# Reading an antibody interface with a staphylococcal YpoC-like protein

The starting design is an antibody Fv modelled against a YpoC-like domain-containing protein from Staphylococcus, where it sits across a loop and the neighbouring helices.

Target: MPYVQKRKLKSKEAHALLDQYWSAIEQFFKQCNHIEEKALSNLSEDTLDTLPVVPMNFKERYDYILQRKYHFMGFKQMQTMKNELIKMNAAYLIRTKHQQKRS

Starting design: VH: QVQLQQSGPRLVRPSQTLSLTCAISGDSVSSTSALWSWIRQSPSRGLEWLGRTAYMDTFFNYYAVSVKSRITVNPDTSRNQFTLQLNSVTPEDTALYYCAREALYLGPPTEIDYWGQGTLVTVSS VL: QSALTQPASVSGSPGQSITISCTGTSSNVRILEYVSWYQQHPDKAPKVLLYDVSKRASGVSSRFSGSKSGNTASLTISGLQAEDQADYHCSSYLRSSEWVFGGGTKLTVL

Computed backbone of the complex, before any changes:
């Protein structure tokens, strides 16, 4: 029983870390786009089209992650999306800096 | 150099499925720096982007709202190609069809940098 | 129909400069953020000229330049040459992951 319970706690602990990791990515998305939307799944395509920093195929990849949140392929997609957000936000900030120089 | 070679039937009857194939050389359908799309051109509608397949740890597809209910784009890594299937075609689907590569640089795709030769598909009874 | 509007045709004489406009027709404030321009000669596939509003694709002459102001992107061709006679298309990437194209502009070199 201790061995079985230890495996449950380790799995539950891993799930909590994945929850925190994904939540941080969602908060970073919100920060990059200056939005306060609680549920990103509720963003319409029209709303996404107004945001400066949106990952490629966002809605399909977001749903993929949620369906596989505690599986290796879901975690790998979280990492890929996080790295994409970092790159896109950096490019956006560079563009914004140049536009501010014009004004 | 990247080249895209198209093949497929040029005449399709109404209500049938339009199917085209795009063979890739000089790049991979599973490249993480490219997206693989279909675009069509007609006198009445001009250029229309239809949809893509893209490899991001697995293949993800995205389709234009206007055709989303009828379109499928399938990658084939073993043959290094991707296909278009457009179901339930009507004469309004008559167009010059292109496969294309969308360049993924920093952030979103920046341009559609390589195009196939085009295939004129006529939908007629 | 298209969220991007182009004039149907423009014309110019060799050596002149001409400008082709691409105007956003939607409430999307970012519709012109990632504008690209394509040249298409008769019976040929389109070829990218410009991307990211003003950046030239590899091998494209500096006679081609791009800009935007307000809700209009512009392609300018200086030192117009006979081989510039073609159709020109603007396109934009939407954050929902689609591309949209303008209706195209036929350039005639007189």
């Amino acid at each position: 029983m201790p061995y079985v319970q230890k495996r449950k706690l380790k799995s539950k602990e891993a799930h909590a870390l994945l929850d925190q990791y994904w939540s941080a990515i969602e908060q970073f998305f919100k920060q990059c786009n200056h939005i306060e939307e609680k549920a990103l799944s509720n963003l319409s395509e029209d709303t996404l089209d107004t945001l400066p920093v949106v990952p490629m195929n966002f809605k399909e990849r977001y749903d993929y992650i949620l369906q596989r949140k505690y599986h290796f392929m879901g975690f790998k997609q979280m990492q890929t999306m996080k790295n994409e957000l970092i790159k896109m936000n950096a490019a956006y900030l560079i563009r914004t800096k140049h536009q501010q120089k014009r004004s | 150099q990247v080249q895209l070679q198209q093949s497929g039937p040029r005449l399709v009857r109404p209500s049938q499925t339009l199917s085209l194939t795009c063979a890739i050389s000089g790049d991979s359908v599973s490249s993480t720096s490219a997206l693989w799309s279909w675009i069509r051109q007609s006198p009445s509608r001009g250029l229309e982007w239809l949809g893509r397949t893209a490899y991001m740890d697995t293949f993800f597809n995205y389709y234009a709202v206007s055709v989303k209910s009828r379109i499928t784009v399938n990658p084939d890594t073993s043959r290094n190609q991707f296909t278009l299937q457009l179901n339930s075609v009507t004469p309004e689907d008559t167009a010059l069809y292109y496969c294309a590569r969308e360049a993924l640089y920093l952030g979103p795709p920046t341009e559609i940098d390589y195009w196939g030769q085009g295939t004129l598909v006529t939908v007629s009874s | 129909q298209s969220a991007l509007t182009q004039p149907a045709s423009v014309s110019g004489s060799p050596g002149q400069s001409i400008t082709i406009s691409c105007t956003g027709t939607s409430s999307n404030v970012r519709i012109l953020e990632y504008v690209s321009w394509y040249q298409q000669h008769p019976d040929k596939a389109p070829k990218v000229l410009l991307y990211d509003v003003s950046k030239r694709a590899s091998g494209v002459s500096s006679r081609f330049s791009g800009s935007k102001s307000g809700n209009t992107a512009s392609l300018t061709i200086s030192g117009l040459q006979a081989e510039d006679q073609a159709d020109y298309h603007c396109s934009s990437y939407l954050r929902s992951s689609e591309w949209v194209f303008g209706g195209g502009t036929k350039l005639t070199v007189l």

H: and L: mark the antibody's heavy and light chains, and residues without a prefix belong to the target. Numbering runs sequentially along each chain, not by an antibody scheme.

CDR-H2 lies against the helical surface bearing Arg61, Tyr64 and Gln77. CDR-L1 and CDR-L3 meet Asp49 and the loop after it, several antibody loops surround target Met56, and L:Asp52 pairs with target Arg95.

All structures here are computed, as is every verdict on whether binding rises, falls or holds; nothing is measured. Each mutant is built from and compared with the template, the best design so far.

## 1. L:E98R

L:Glu98 in CDR-L3 has no stable contact with the target. Does an arginine mutant outperform the template in predicted binding?

Yes, it does. L:Arg98 forms salt bridges with Glu45 and Asp49, and L:Asn28 gains a hydrogen bond to the Asp49 backbone. Reversing the charge probably suits this acidic patch. The edit is carried forward.

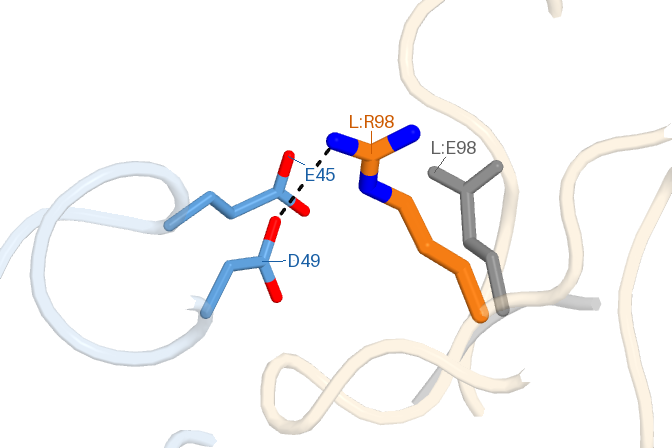
L:E98R is shown near Glu45 and Asp49, with the old side chain gray, the new one orange and target residues blue. The close-ups each come from a single predicted structure, whose polar contacts are dashed; the text goes by what most predictions agree on, which may be fewer bonds.

## 2. H:N61S

H:Asn61 in CDR-H2 hydrogen-bonds to Glu60 through its backbone. Is predicted binding better, worse or the same with serine?

The same. Serine only grazes Asn57 and Glu60, and H:Pro108 loses its packing against Met88. H:Tyr62 settles against Glu60, which may compensate. The template stays.

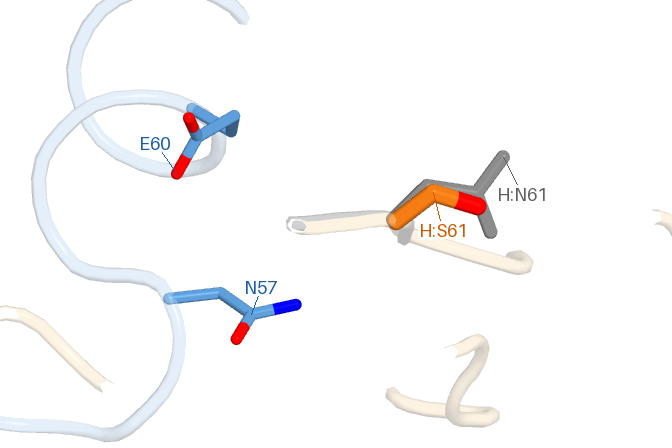
H:N61S is shown beside target Asn57 and Glu60.

## 3. L:E33D

The backbone of L:Glu33 in CDR-L1 hydrogen-bonds to target Arg95. Is modelled binding preserved with the shorter aspartate?

Yes, essentially. The bond survives, plausibly because it does not depend on side-chain length, although L:Asn28 loses its bond to the Asp49 backbone. The edit is not kept.

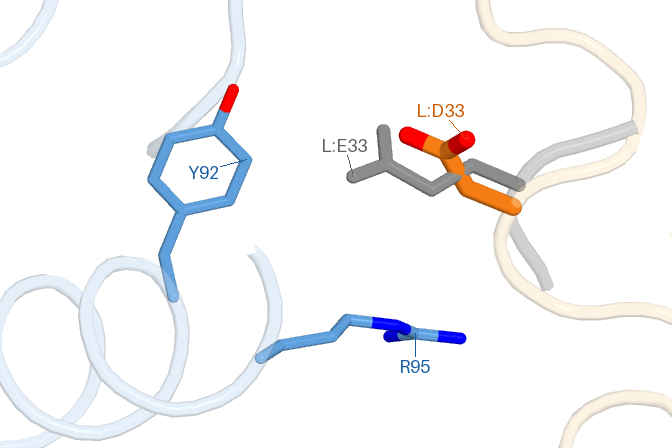
L:E33D is shown with target Tyr92 and Arg95.

## 4. H:A54N

H:Ala54 in CDR-H2 only brushes Asn57. Is an asparagine mutant predicted to outperform the template?

Yes, it is. H:Asn54 hydrogen-bonds to Asn57, while the bonds from H:Arg52 to Asn57 and from the H:Asn61 backbone to Glu60 disappear. The new amide may be a better-placed partner for Asn57. This mutant becomes the template.

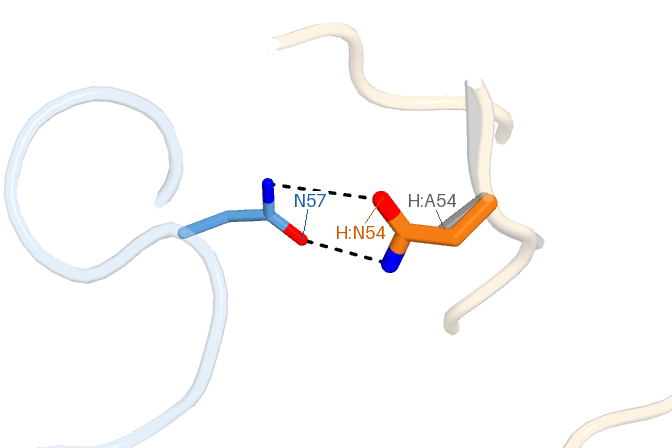
H:A54N is shown next to target Asn57.

## 5. L:Y34D

L:Tyr34 in CDR-L1 rests against target Arg95. Does aspartate make computed binding better, worse or the same?

The same. L:Asp34 forms a salt bridge with that arginine, and H:Leu106 gains contact with Lys87. The charge pair may simply repay the lost aromatic packing. The template keeps tyrosine.

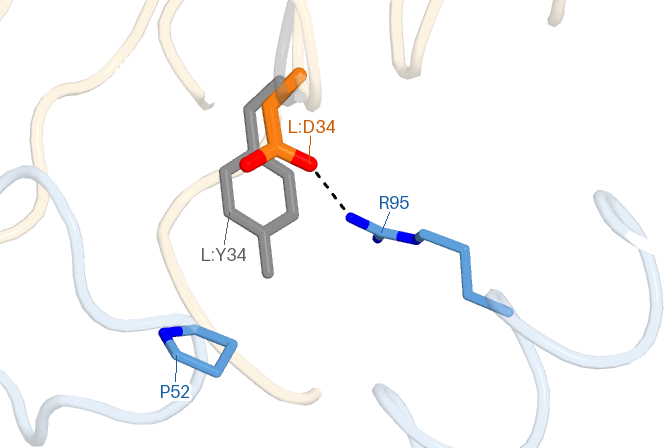
L:Y34D is shown with target Pro52 and Arg95.

## 6. L:E33D

In the template that now carries H:Asn54, L:Glu33 still bonds to target Arg95 through its backbone. Does aspartate preserve predicted binding in this setting?

Yes, essentially. This time L:Asp33 only skims the arginine and H:Asp57 stops packing against Thr80, while H:Leu106 meets Lys87. The backbone bond seems to matter little here. The edit is set aside.

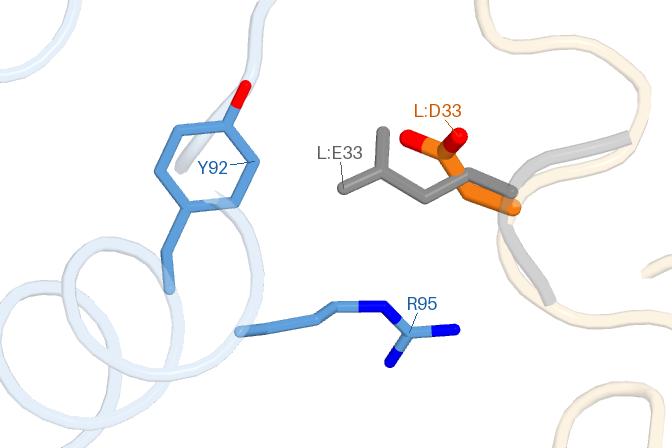
L:E33D is shown near target Tyr92 and Arg95.

## 7. H:L104F

H:Leu104 in CDR-H3 makes glancing contact with target Met56. Does a phenylalanine mutant outperform the template in modelled binding?

No, they perform alike. The ring does pack against the methionine, and the contacts do not explain why that brings no gain. Leucine stays.

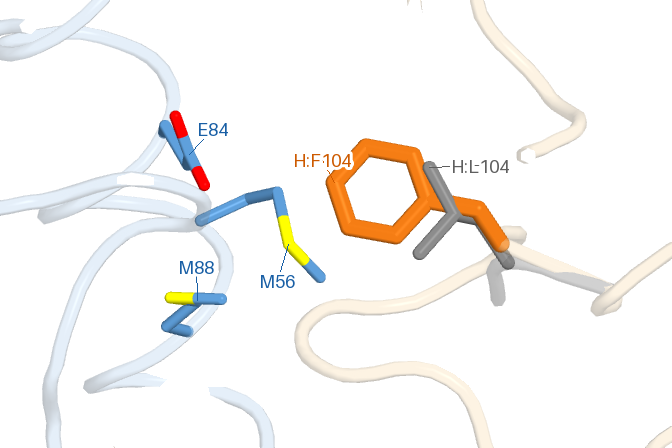
H:L104F is shown with target Met56, Glu84 and Met88.

## 8. L:R95E

L:Arg95 in CDR-L3 lies against Asp49 and Val54, hydrogen-bonds to the Leu51 backbone, and bonds to Asp49 through its own backbone. Is glutamate better, worse or the same for predicted binding?

Worse. L:Glu95 keeps the Asp49 bond and Val54 contact but loses the rest, and L:Arg30 loses its bond to the Thr50 backbone. A negative charge beside Asp49 is a likely cause. The template stays.

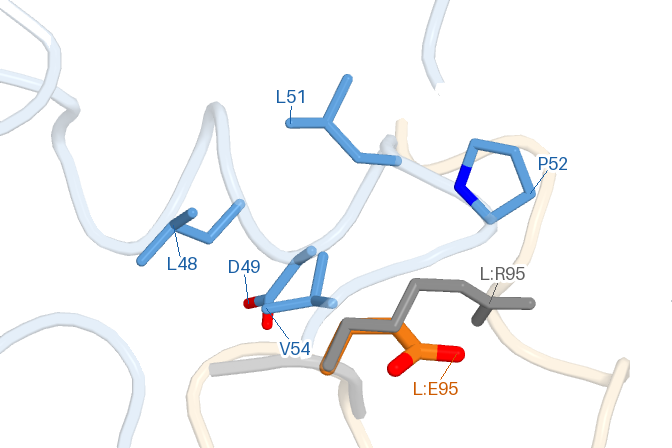
L:R95E is shown among target Leu48, Asp49, Leu51, Pro52 and Val54.

## 9. L:E33Q + L:D52Q

Both acidic residues engage target Arg95, L:Glu33 through its backbone and L:Asp52, in CDR-L2, through a salt bridge. Is computed binding preserved when both become glutamine?

No, it is greatly reduced. L:Gln33 hardly reaches the arginine, L:Gln52 has no lasting target contact, and H:Asp57 loses its packing against Thr80. Removing negative charge around target Arg95 probably hurts, though the edits' shares cannot be separated. Neither is kept.

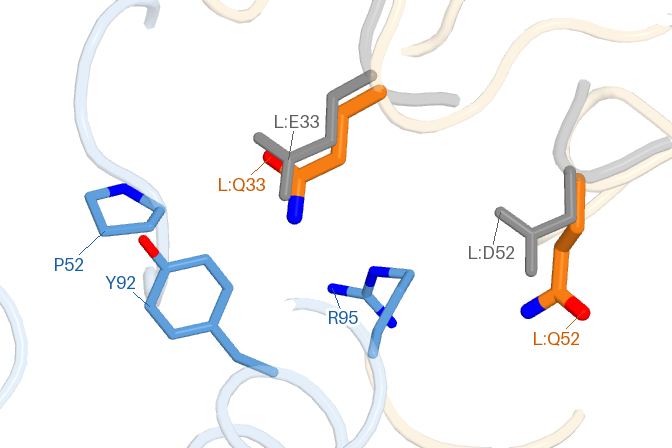
L:E33Q + L:D52Q is shown with target Pro52, Tyr92 and Arg95.

## 10. H:D57E + L:L94N

H:Asp57 in CDR-H2 sits against Lys76 and Thr80, with a salt bridge to the former and a hydrogen bond to the latter. L:Leu94 in CDR-L3 touches Asp49. Is this double mutant predicted to outperform the template?

No, it underperforms by a wide margin. H:Glu57 retains the Lys76 contact and Thr80 bond without the salt bridge, and L:Asn94 still touches Asp49. Elsewhere, L:Arg30 lets go of Leu51, L:Tyr93 of target Met56 and L:Ser97 of the Asn57 backbone. These scattered losses may outweigh new contacts with Lys87 and Glu45, but neither edit can be blamed alone. Both are dropped.

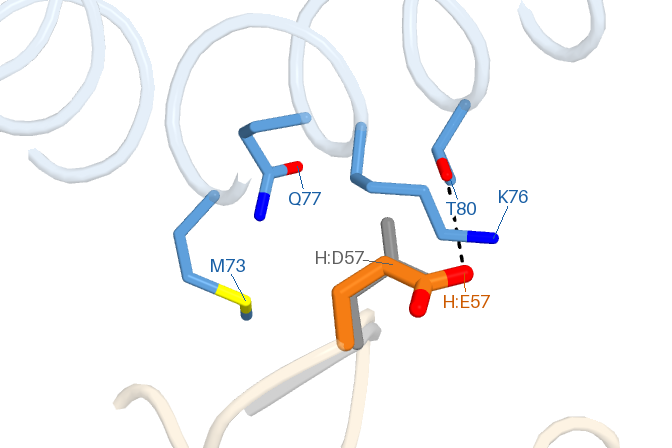
H:D57E is shown with target Met73, Lys76, Gln77 and Thr80.

## 11. H:T58D

H:Thr58 in CDR-H2 leans on Tyr64. Is modelled binding better, worse or the same with aspartate?

Far worse. The antibody shifts, leaving H:Asp58 in faint contact with Arg61 and Gln77. H:Asn54 loses its Asn57 bond, and H:Met56 loses both its packing against target Met56 and its backbone bond to Gln77. A carboxylate probably fits poorly where threonine meets an aromatic ring, unsettling the loop. Threonine stays.

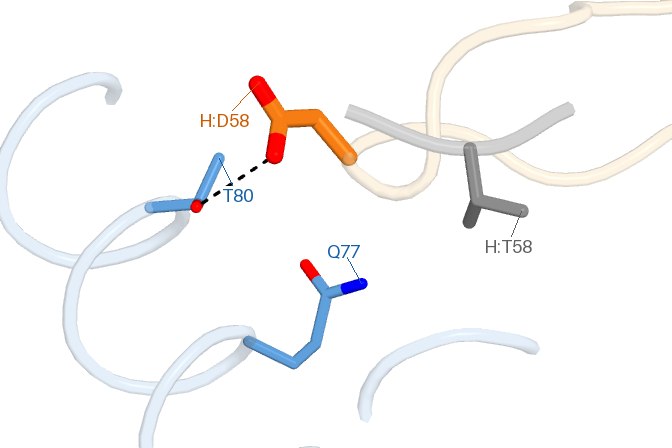
H:T58D is shown near target Gln77 and Thr80, with the old binder laid onto the new pose.

## 12. H:L35A + H:P108R

H:Leu35 in CDR-H1 presses against target Met56, while H:Pro108 in CDR-H3 lightly touches Met88. Is predicted binding preserved with alanine and arginine in their places?

It is preserved and improved. Both new residues only brush target Met56, but H:Arg52 and H:Asn54 now pack against it, and H:Gly107 bonds to it backbone to backbone. H:Asp57 loses its Thr80 packing, and target Arg95 loses the L:Glu33 backbone bond and L:Tyr34 packing. The loops may close more favourably around the methionine, though neither edit can take sole credit. Both enter the template.

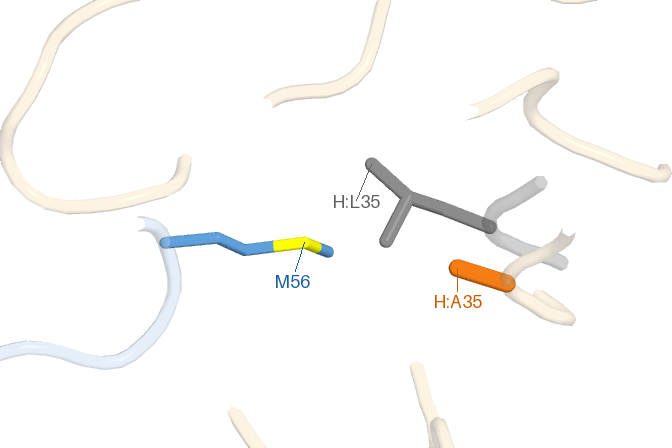
H:L35A is shown beside target Met56.

## 13. H:D57T + L:R30F

H:Asp57 has its salt bridge to Lys76 and hydrogen bond to Thr80. L:Arg30 in CDR-L1 lies along Thr50, Leu51 and Pro52 and bonds to the Thr50 backbone. Does this mutant outperform the template in computed binding?

No, they perform alike. H:Thr57 touches Lys76 and bonds to Gln77, while L:Phe30 covers the same stretch as the arginine without the hydrogen bond. Retained packing may be enough, unless the edits offset each other. Neither is kept.

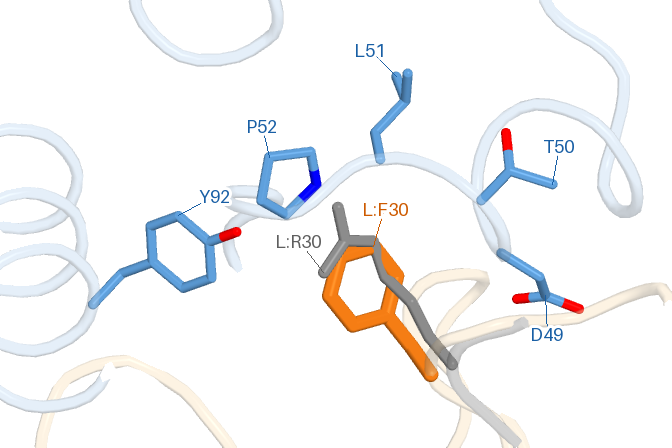
L:R30F is shown with target Asp49, Thr50, Leu51, Pro52 and Tyr92.

## 14. L:E33D + L:L94G

L:Glu33 now forms a salt bridge with target Arg95, and L:Leu94 rests on Asp49. Is predicted binding better, worse or the same with aspartate and glycine?

Worse. Each new residue scarcely reaches its partner, L:Tyr34 loses a hydrogen bond to target Arg95, and L:Arg98 switches from Asp49 to Glu45. The earlier neutrality of L:E33D casts suspicion on glycine, but shortening the glutamate now costs a salt bridge, so either edit could contribute. The template stays.

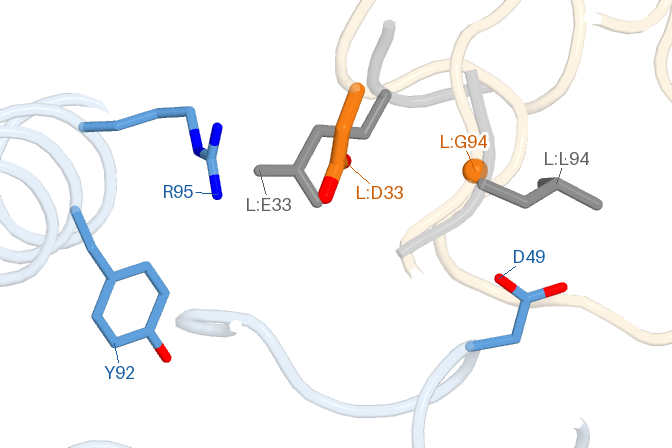
L:E33D + L:L94G is shown with target Asp49, Tyr92 and Arg95.

## 15. H:L104V

In this template, H:Leu104 packs against target Met56. Is modelled binding preserved with the smaller valine?

Yes, essentially. H:Val104 maintains the hydrophobic contact, which seems sufficient even though L:Tyr34 loses its bond to target Arg95 and L:Arg95 its bond to the Pro52 backbone. The edit is not carried forward.

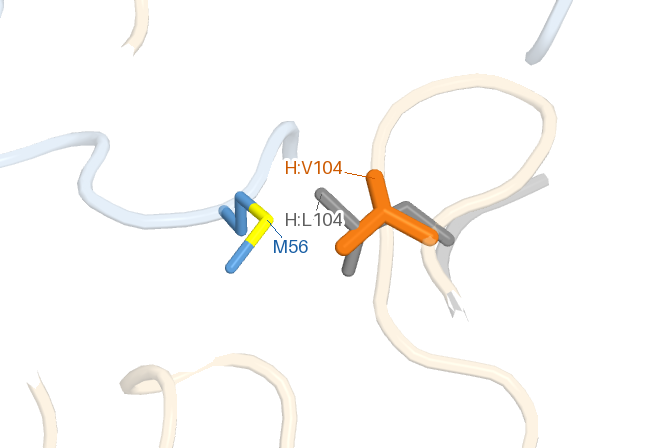
H:L104V is shown next to target Met56.

## 16. H:F60Y + H:L104W

H:Phe60 in CDR-H2 nestles among Asn57, Glu60, Arg61, Tyr64 and Gln77, and H:Leu104 touches target Met56. Is a mutant with tyrosine and tryptophan predicted to outperform the template?

No, it falls far short. H:Tyr60 hydrogen-bonds to Gln77 but packs only against Glu60 and Arg61, and H:Trp104 finds no stable contact. H:Met56 loses its Gln77 bond and H:Asp57 releases Lys76, although L:Arg98 gains a salt bridge to Asp46. The added hydroxyl, the bulky indole or both may spoil the fit. Both edits are dropped.

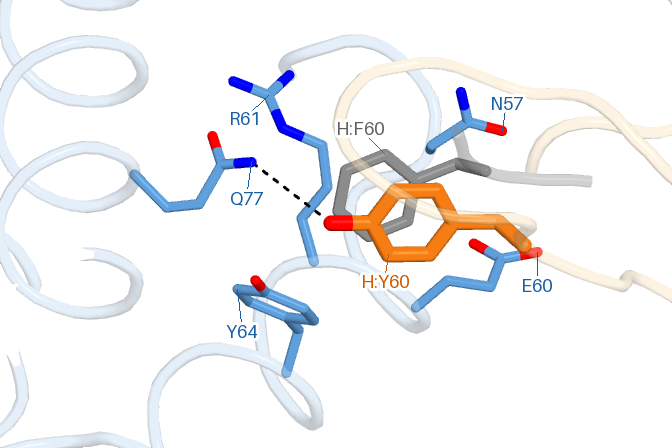
H:F60Y is shown among target Asn57, Glu60, Arg61, Tyr64 and Gln77.

## 17. H:L104I + L:R95V

H:Leu104 contacts target Met56. L:Arg95 runs along Asp49, Leu51, Pro52 and Val54, hydrogen-bonding to all but the valine, and lies near the like charge of target Arg95. Is computed binding better, worse or the same with isoleucine and valine?

The same. H:Ile104 keeps the methionine contact. L:Val95 keeps the backbone bond to Asp49 and packs against Asp49 and Val54. Relief of charge repulsion may balance the lost loop contacts. The template is unchanged.

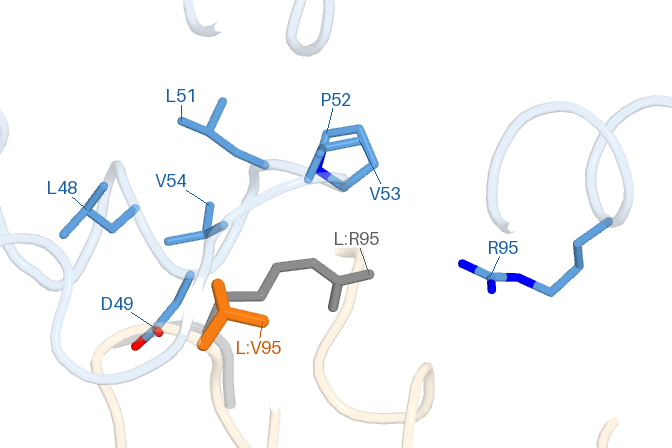
L:R95V is shown with target Leu48, Asp49, Leu51, Pro52, Val53, Val54 and Arg95.

## The final design and what the target wants

The best design is mutant 12, carrying H:L35A + H:A54N + H:P108R + L:E98R. It is predicted to bind far better than the start, and its interface is modelled with confidence.

Final design: VH: QVQLQQSGPRLVRPSQTLSLTCAISGDSVSSTSAAWSWIRQSPSRGLEWLGRTNYMDTFFNYYAVSVKSRITVNPDTSRNQFTLQLNSVTPEDTALYYCAREALYLGRPTEIDYWGQGTLVTVSS VL: QSALTQPASVSGSPGQSITISCTGTSSNVRILEYVSWYQQHPDKAPKVLLYDVSKRASGVSSRFSGSKSGNTASLTISGLQAEDQADYHCSSYLRSSRWVFGGGTKLTVL

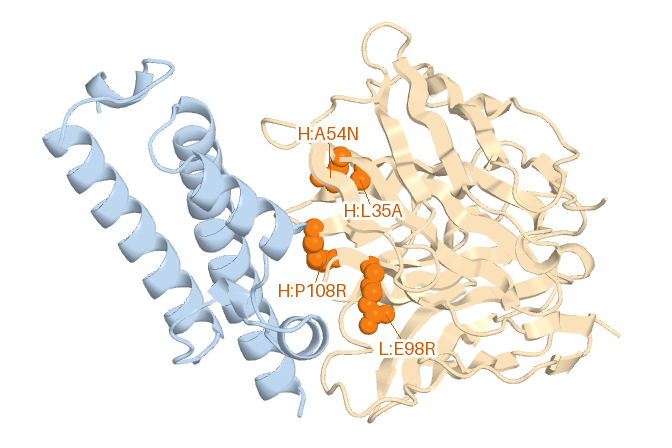
The final complex is shown with the target pale blue, the binder pale orange and side chains that differ from the start as orange spheres.

The predictions favour matching the target's charged patches. Near Glu45 and Asp49, they prefer L:Arg98 to glutamate and penalise glutamate in place of L:Arg95, where valine is tolerated in a paired edit. Around target Arg95, they favour keeping the acidic L:Glu33 and L:Asp52 over neutralising both, although another acid at L:Tyr34 adds no clear benefit.

At the target loop, they favour the amide of H:Asn54 facing Asn57, and the combination of H:Ala35 and H:Arg108 near target Met56. Hydrophobic replacements for H:Leu104 are tolerated as far as valine, isoleucine and phenylalanine go. Along Thr50 to Pro52, packing by L:Arg30 seems replaceable with an aromatic ring.

Against the helices, they favour uncharged H:Thr58 and aromatic H:Phe60 beside Tyr64, with a short polar side chain such as H:Asp57 near Lys76. They argue against aspartate in place of H:Thr58. They also suggest caution about replacing L:Leu94 or enlarging residues to H:Glu57, H:Tyr60 or H:Trp104, though these warnings rest only on paired edits.